A minibinder on the loop and helix surface of a COQ10 START domain

The surface covered by the binder consisted of a helix and neighbouring loops, where aliphatic side chains and prolines lay among lysines and arginines. It belonged to the coenzyme Q-binding protein COQ10 START domain-containing protein of a Planctomycetota bacterium. The binder was a helical miniprotein of 91 residues. All structures and outcomes described here were predicted by computation, and none was tested by experiment.

Target sequence: MEATMPGVTRSAVIHGVSPKELYDVVTDYPSYPTFFKDFTRCVIHEKQGNVWIVEFFAKVVKEVSYTLRIVHDPEQLTTRWTFIRGRLVSDSKGGWAFSEVEGGARVDYEAEIEVNAPLPGFLKKKIQDAILNRSIATMFAQLEAEALRRRG

Starting binder sequence: MSEEEIERRIRELFAIAERILSKKFRRAEERGESEEEALEELNAVLKVLLDLHDFQEEYEERKKKGEEEGGEEEDEEMLELFKRALEELAQ

Predicted structure:
């Protein structure tokens, strides 16, 4: 039985930057450790056109890693990923979308993640929700800061 | 230590970790703590649980490969370390 409920959808408007600037930050995977504080390393293993295989290493409680197949649409400024493999993460899908609004850019983020840990269901859900909510708020702030920094 | 004994101890350690997590999480809720505050209190137990999970996966891989000798003393030492860590966190 496949569960699709562990996930988050989040939208925000970031002022003073363009959608393209945000897209460029989000797709700069090797630099993630310099601006997304939870990431310790990100490696692009393969690029085949707009489809990239990227491995992420992140530390929240303990370091986890996961490898994603990421489809990029640089004309629409979107990404979509699906899961290839991981350690302590057993599935994931989601994406980013950036669009223009007056004075800045709209960011739309979706992510579903399944954690491979032997926890009672109610604890697992509560812990996953808490981590996701904290991480997403932090990532949006860090994305804004990095995009502004790149402007100079 | 037999294969059956190692597997039993792994199950027991998971059960202990789950009980500690449940108790600490319930306490955090009773105190009205935010999710972030609760996670900070749970962090040490979660780390041990995740480390124990890694140990279990490594053990299962060795078992599938038919590696029956070597490492039993190291496995026993690791299980004892997990036990002591959880005992400290339970207090």
């Amino acid at each position: 039985m496949e569960a699709t409920m562990p996930g988050v959808t989040r939208s925000a408007v970031i002022h003073g930057v363009s959608p393209k600037e945000l897209y460029d930050v989000v797709t700069d995977y090797p630099s993630y450790p310099t601006f997304f504080k939870d990431f310790t390393r990100c490696v692009i293993h393969e690029k085949q056109g707009n489809v990239w295989i990227v491995e992420f290493f992140a530390k929240v409680v303990k370091e986890v890693s996961y490898t994603l197949r990421i489809v990029h649409d640089p004309e629409q400024l979107t990404t979509r990923w699906t899961f290839i493999r991981g350690r302590l993460v057993s599935d994931s899908k989601g994406g980013w979308a950036f669009s223009e609004v007056e004075g800045g850019a709209r960011v739309d983020y979706e992510a579903e993640i399944e954690v491979n840990a032997p926890l009672p269901g109610f604890l697992k859900k509560k812990i996953q929700d808490a981590i996701l909510n904290r991480s997403i708020a932090t990532m949006f702030a860090q994305l804004e800061a990095e995009a502004l920094r790149r402007r100079g | 230590m037999s294969e059956e004994e190692i597997e039993r101890r792994i199950r027991e350690l998971f059960a202990i970790a789950e009980r500690i997590l449940s108790k600490k999480f319930r306490r955090a809720e009773e105190r009205g703590e935010s999710e972030e505050e609760a996670l900070e209190e749970l962090n040490a137990v979660l780390k041990v649980l995740l480390d124990l999970h890694d140990f279990q996966e490594e053990y299962e891989e060795r078992k599938k490969k038919g590696e029956e000798e070597g490492g039993e003393e190291e496995d026993e030492e690791m299980l004892e370390l997990f036990k002591r860590a959880l005992e400290e966190l339970a207090q």

In the starting complex, the binder's first helix laid F14, E18 and F25 along the target from P118 to K126. Its second helix placed L39, L46, L49 and L50 against mostly nonpolar groups, while D51 and D54 paired with basic side chains in the target's loops. Each design was made from the best sequence available at the time, called the parent sequence, and was compared with it.

The L50I variant was predicted to bind the target about as well as the parent sequence. In the binder's second helix, isoleucine lay against target V61, K62 and L88, just as leucine had. Nearby, binder K47 gained contact with target V61 and binder D54 lost its salt bridge to target K62, among other shifts that brought no net benefit. The substitution was not kept.

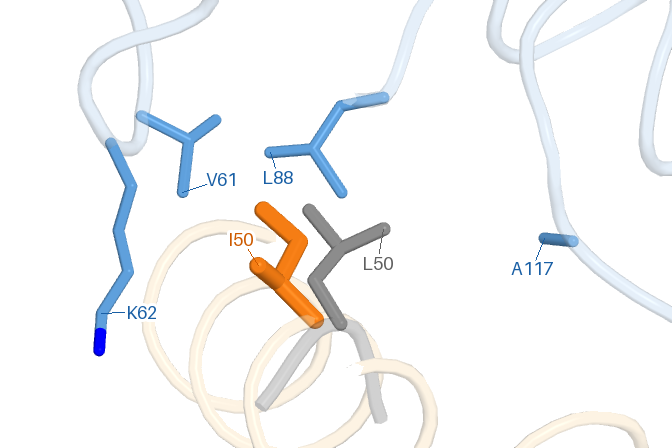
Binder L50I beside target V61, K62, L88 and A117, with the old side chain in gray, the new one in orange and the target's residues in blue. Each close-up shows one of several predicted models, with close polar atoms joined by dashes; the text follows the consensus of the predictions, so the two can differ.

The computed consequence of E18Y, in the first helix, was preserved binding. Glutamate had rested on target P120, whereas tyrosine spread across P118, L119, P120 and L123 and formed a hydrogen bond to the backbone of P118. Losses elsewhere, including the hydrogen bond from binder H53 to the backbone of target N116, may have offset the ring's wider reach. The parent sequence was retained.

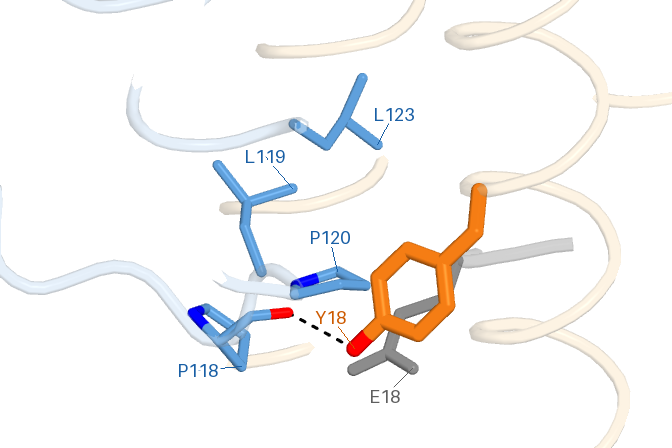
Binder E18Y with target P118, L119, P120 and L123.

L49I, in the second helix, was expected to leave the binder holding the target just as tightly. Both isomers touched target L119, and the rest of the interface was unchanged. This contact apparently accepted an aliphatic group with either pattern of branching, and leucine stayed.

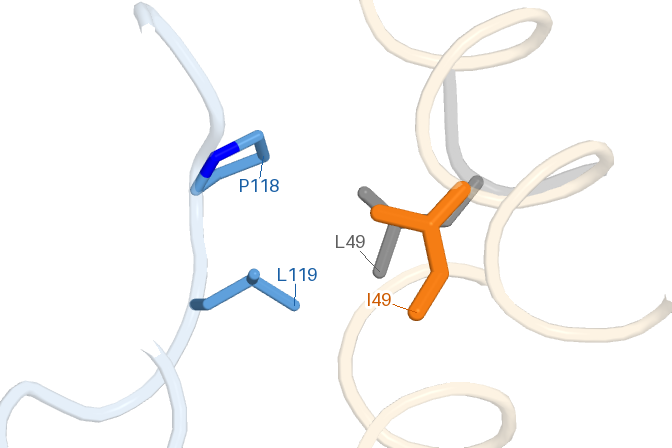
Binder L49I with target P118 and L119.

Against the target, the modelled E36Q form performed on a par with the parent sequence. This second-helix residue still lay against target R134, and its new amide donated a hydrogen bond to the backbone of target A130. That bond may merely have compensated for the loss of a negative charge beside an arginine. The substitution was not carried forward.

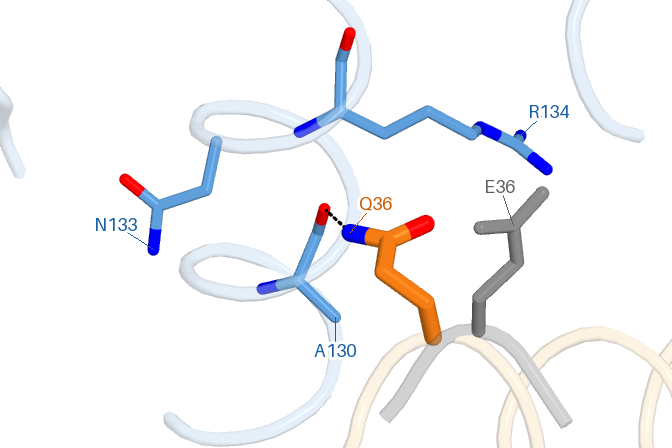
Binder E36Q with target A130, N133 and R134.

Introducing K47F into the binder's second helix decreased its predicted affinity for the target. Lysine had only grazed target V61, and the variant could not be placed reliably on the target, so its contacts offered no explanation. A rigid aromatic ring may have fitted poorly where a flexible, charged chain could turn toward water. Lysine was kept.

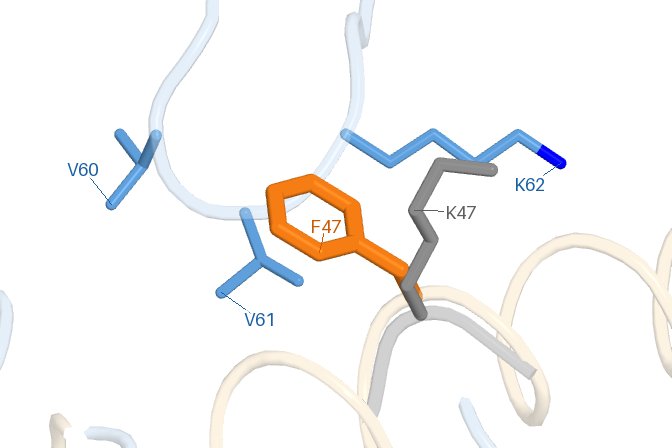
Binder K47F, laid onto the pose of the parent sequence, with target V60, V61 and K62.

The E58L variant bound the target about equally well in the prediction. Neither side chain made a lasting contact from this second-helix position, which probably explained the indifference to charge. The neighbouring binder residue E57 lost its hydrogen bond to target N116 without evident cost. The parent sequence stood.

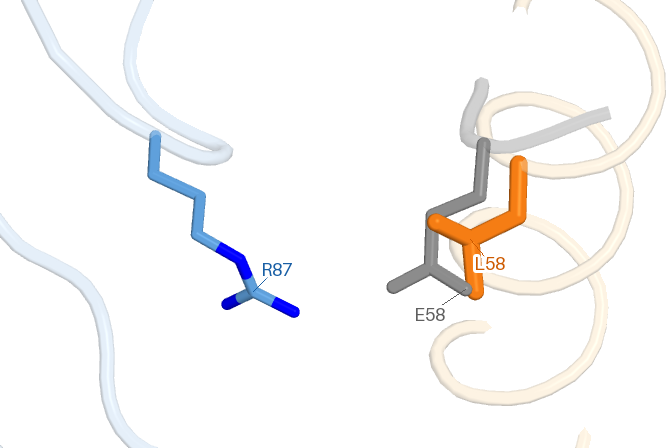
Binder E58L with target R87.

The predicted consequence of E29P, in the first helix, was weakened binding. Glutamate had formed a salt bridge with target K126, and no dependable arrangement of the complex emerged for the variant. Proline both removes the charge and lacks the backbone amide hydrogen used in a helix, so either lost pairing or a distorted helix could have been responsible. The substitution was discarded.

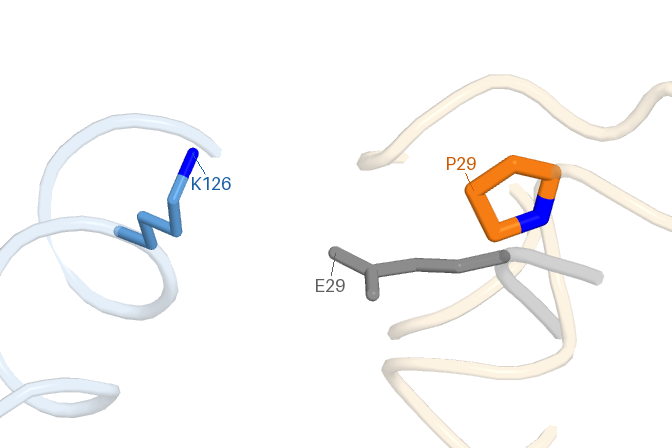
Binder E29P with target K126.

Together, H53M and E72L were expected to leave the binder holding the target more tightly. Histidine, in the second helix, had touched target P118 and formed a hydrogen bond to the backbone of N116. Methionine instead settled against target L88, N116 and A117, a partly nonpolar patch that plausibly suited its flexible chain. Binder E57 also traded its hydrogen bond to target N116 for a salt bridge with target R87.

Position 72, in the binder's third helix, had no persistent contact with the target before or after. Methionine was therefore the likelier contributor, although neither substitution was examined alone. Both entered the new parent sequence.

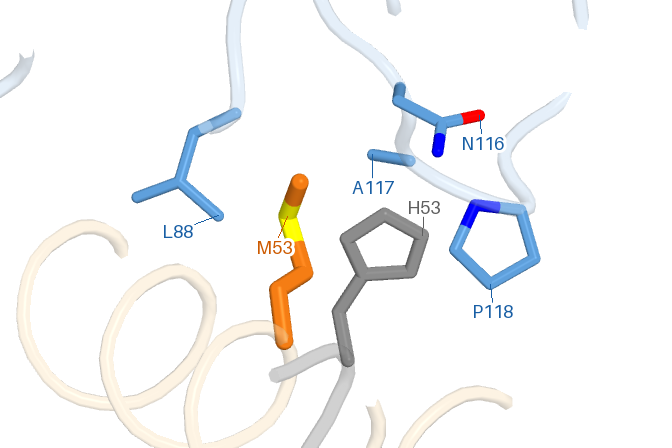
Binder H53M with target L88, N116, A117 and P118.

Against the target, the L39A form was computed to perform as well as this parent sequence. Leucine had reached from the second helix to target A130, I131 and R134, and alanine maintained none of those contacts. Binder L46 and L50 also lost touch with target V61, while binder E18 gained target L123. The contacts did not explain why so much packing could be spared. Leucine was retained.

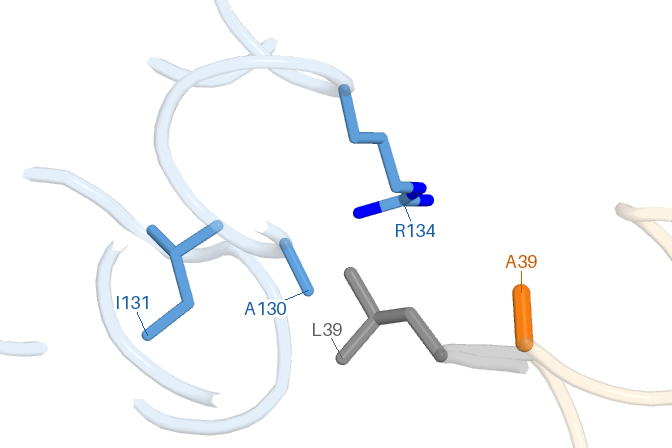
Binder L39A with target A130, I131 and R134.

Introducing E35D into the second helix increased the binder's predicted affinity. Glutamate had rested on target A130 with its carboxylate close to the like charge of target D129. Aspartate, shorter by a methylene group, formed a salt bridge with target K126 instead. The same charge thus appeared to have moved from a repulsive setting to an attractive one, and this design became the parent sequence.

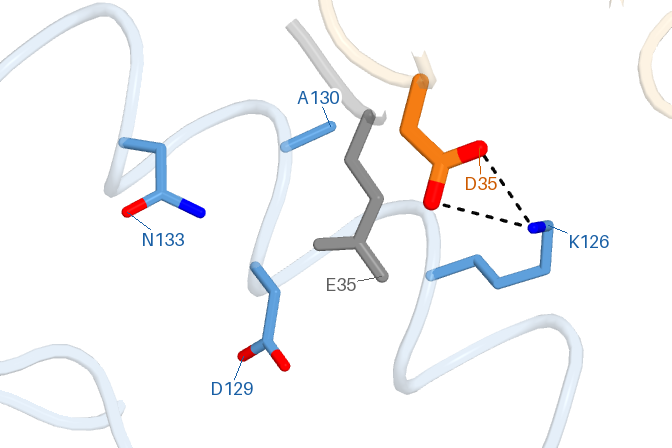
Binder E35D with target K126, D129, A130 and N133.

The L50I variant, now made in a binder carrying D35, M53 and L72, was predicted to bind the target better than the parent sequence. Isoleucine again met the same target residues as leucine, V61, K62 and L88. This time binder M53, a helical turn away, gained contact with target P118, while binder D54 lost contact with target L88. Since the substitution had been neutral earlier, its value seemed to depend on the surrounding sequence, perhaps on how the branched side chain fitted beside methionine. It was carried forward.

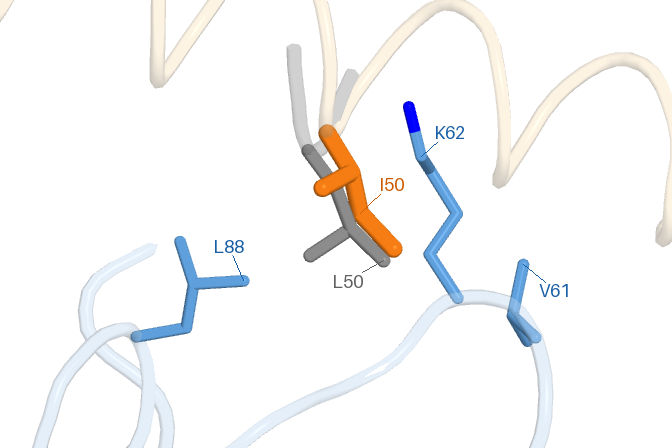
Binder L50I with target V61, K62 and L88.

For G70E, the modelled consequence was preserved binding. The position lay in a binder loop, where neither glycine nor glutamate engaged the target, so the added charge presumably had little to act on. Glycine remained in the parent sequence.

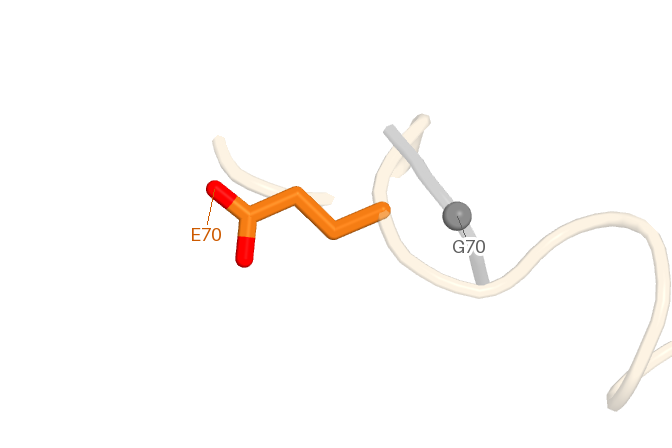
Binder G70E, with the earlier binder laid onto the new pose and no target residue near enough to be drawn.

L46W and M53Y, both in the second helix, were expected to leave the binder holding the target far less tightly. Binder L46 had lain against target V61 and I127, and M53 against target L88, N116, A117 and P118. The variant had no trustworthy position on the target. Bulky rings may have overfilled spaces suited to slimmer chains, but the loss could not be assigned to either substitution, and neither was kept.

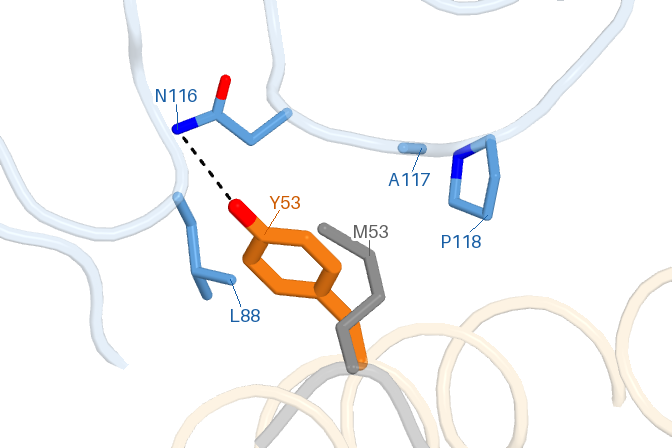
Binder M53Y with target L88, N116, A117 and P118.

Against the target, the form bearing E36V and I50L performed worse than the parent sequence in the prediction. At binder position 36, valine touched target R134 where glutamate had touched N133. Leucine at position 50 kept target K62 and L88 but lost V61, and binder M53 withdrew from target P118. That withdrawal mirrored the gain seen with isoleucine and suggested a cost from the reversal, although valine, a poor helix former, could also have contributed. The pair was set aside.

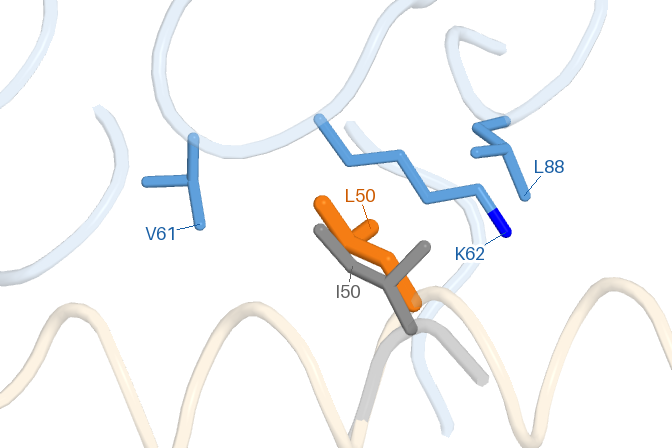
Binder I50L with target V61, K62 and L88.

Introducing D54G into the second helix decreased the computed affinity. Aspartate had formed a salt bridge with target R87, and glycine offered nothing in its place. The missing charge pair was the simplest explanation, though glycine may also have loosened the helix next to binder M53. Aspartate was retained.

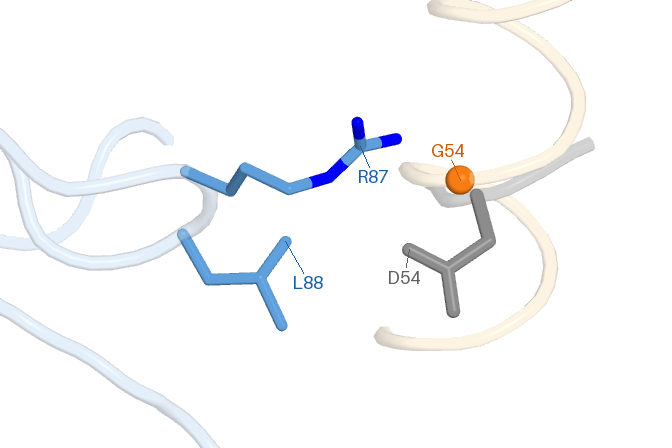
Binder D54G with target R87 and L88.

The variant combining D35E and E36Q was predicted to bind the target less well. At binder position 35, the longer glutamate gave up the salt bridge to target K126 and only brushed K126, D129 and A130. Glutamine at position 36 kept contact with target N133 and added R134. Because E36Q alone had been neutral in an earlier background and E35D alone had helped, position 35 was the more probable source of the loss. The parent sequence was unchanged.

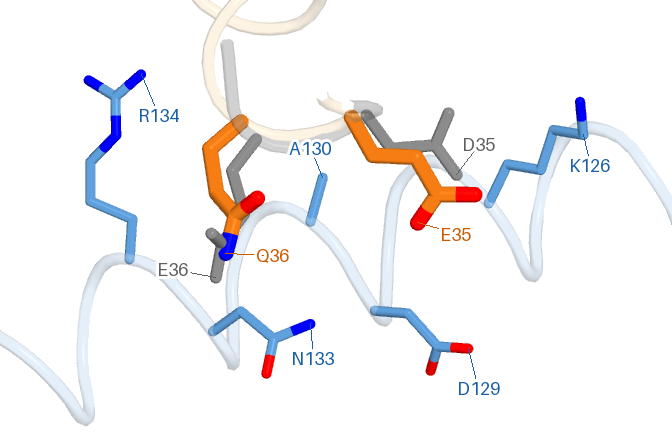
Binder D35E and E36Q with target K126, D129, A130, N133 and R134.

The expected consequence of F14K with E18N, both in the first helix, was greatly weakened binding. Lysine still touched target P118, as phenylalanine had, and asparagine kept target L119 and P120 while adding a hydrogen bond to the backbone of P118. Farther along the helix, however, binder L21 lost target L119 and L123, and binder F25 lost target I127. Gains that included a salt bridge from binder E29 to target K126 did not make up the difference. A charge placed against proline and looser nonpolar packing were plausible causes, but the substitutions were not separated. Neither was adopted.

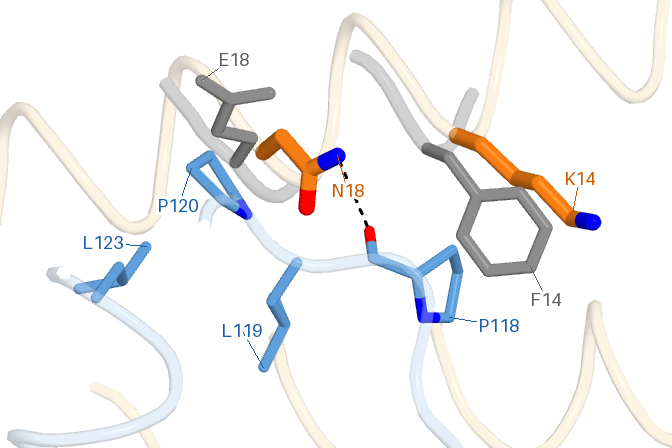
Binder F14K and E18N with target P118, L119, P120 and L123.

The best design overall carried E35D, L50I, H53M and E72L. It was predicted to bind far better than the starting binder, and its interface was modelled with confidence.

Final binder sequence: MSEEEIERRIRELFAIAERILSKKFRRAEERGESDEEALEELNAVLKVLIDLMDFQEEYEERKKKGEEEGGLEEDEEMLELFKRALEELAQ

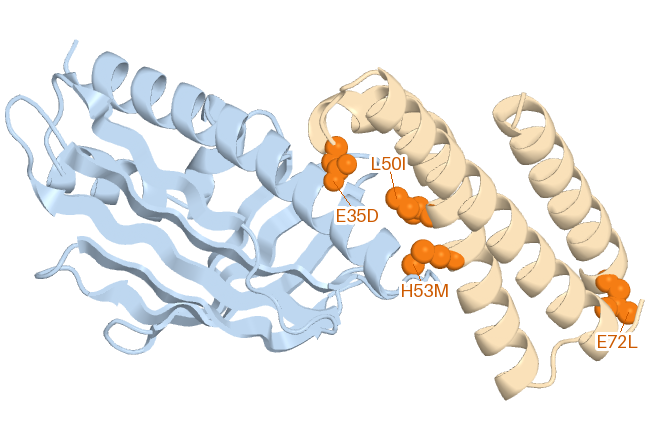
The whole final complex, with the target in pale blue, the binder in pale orange and the side chains changed by E35D, L50I, H53M and E72L as orange spheres.

The predictions favored a binder that met this target with a nonpolar centre of moderately sized side chains. On the second helix, L46 spanned target V61 and I127, and L49, which tolerated isoleucine, touched target L119. The preferred combination beside target L88 was isoleucine at binder position 50 with methionine at 53, the latter extending over target N116 to P118. On the first helix, F14, L21 and F25 covered target P118, L119, L123 and I127, although their individual contributions were not established.

Around that centre, the predictions favored acidic side chains of suitable reach, most clearly binder D35 opposite target K126 and binder D54 opposite target R87. Binder E40 and D51 also paired with target R134 and K62, respectively, but were never varied. Positions 18, 36, 39, 58 and 70 of the binder each tolerated a single substitution, and new hydrogen bonds to the target's backbone brought no evident advantage. The changes to avoid, on this computed evidence, were phenylalanine at 47, large aromatic residues at 46 and 53 together, lysine at 14 combined with asparagine at 18, a return to glutamate at 35, and proline at 29 or glycine at 54 in place of a helical acidic residue.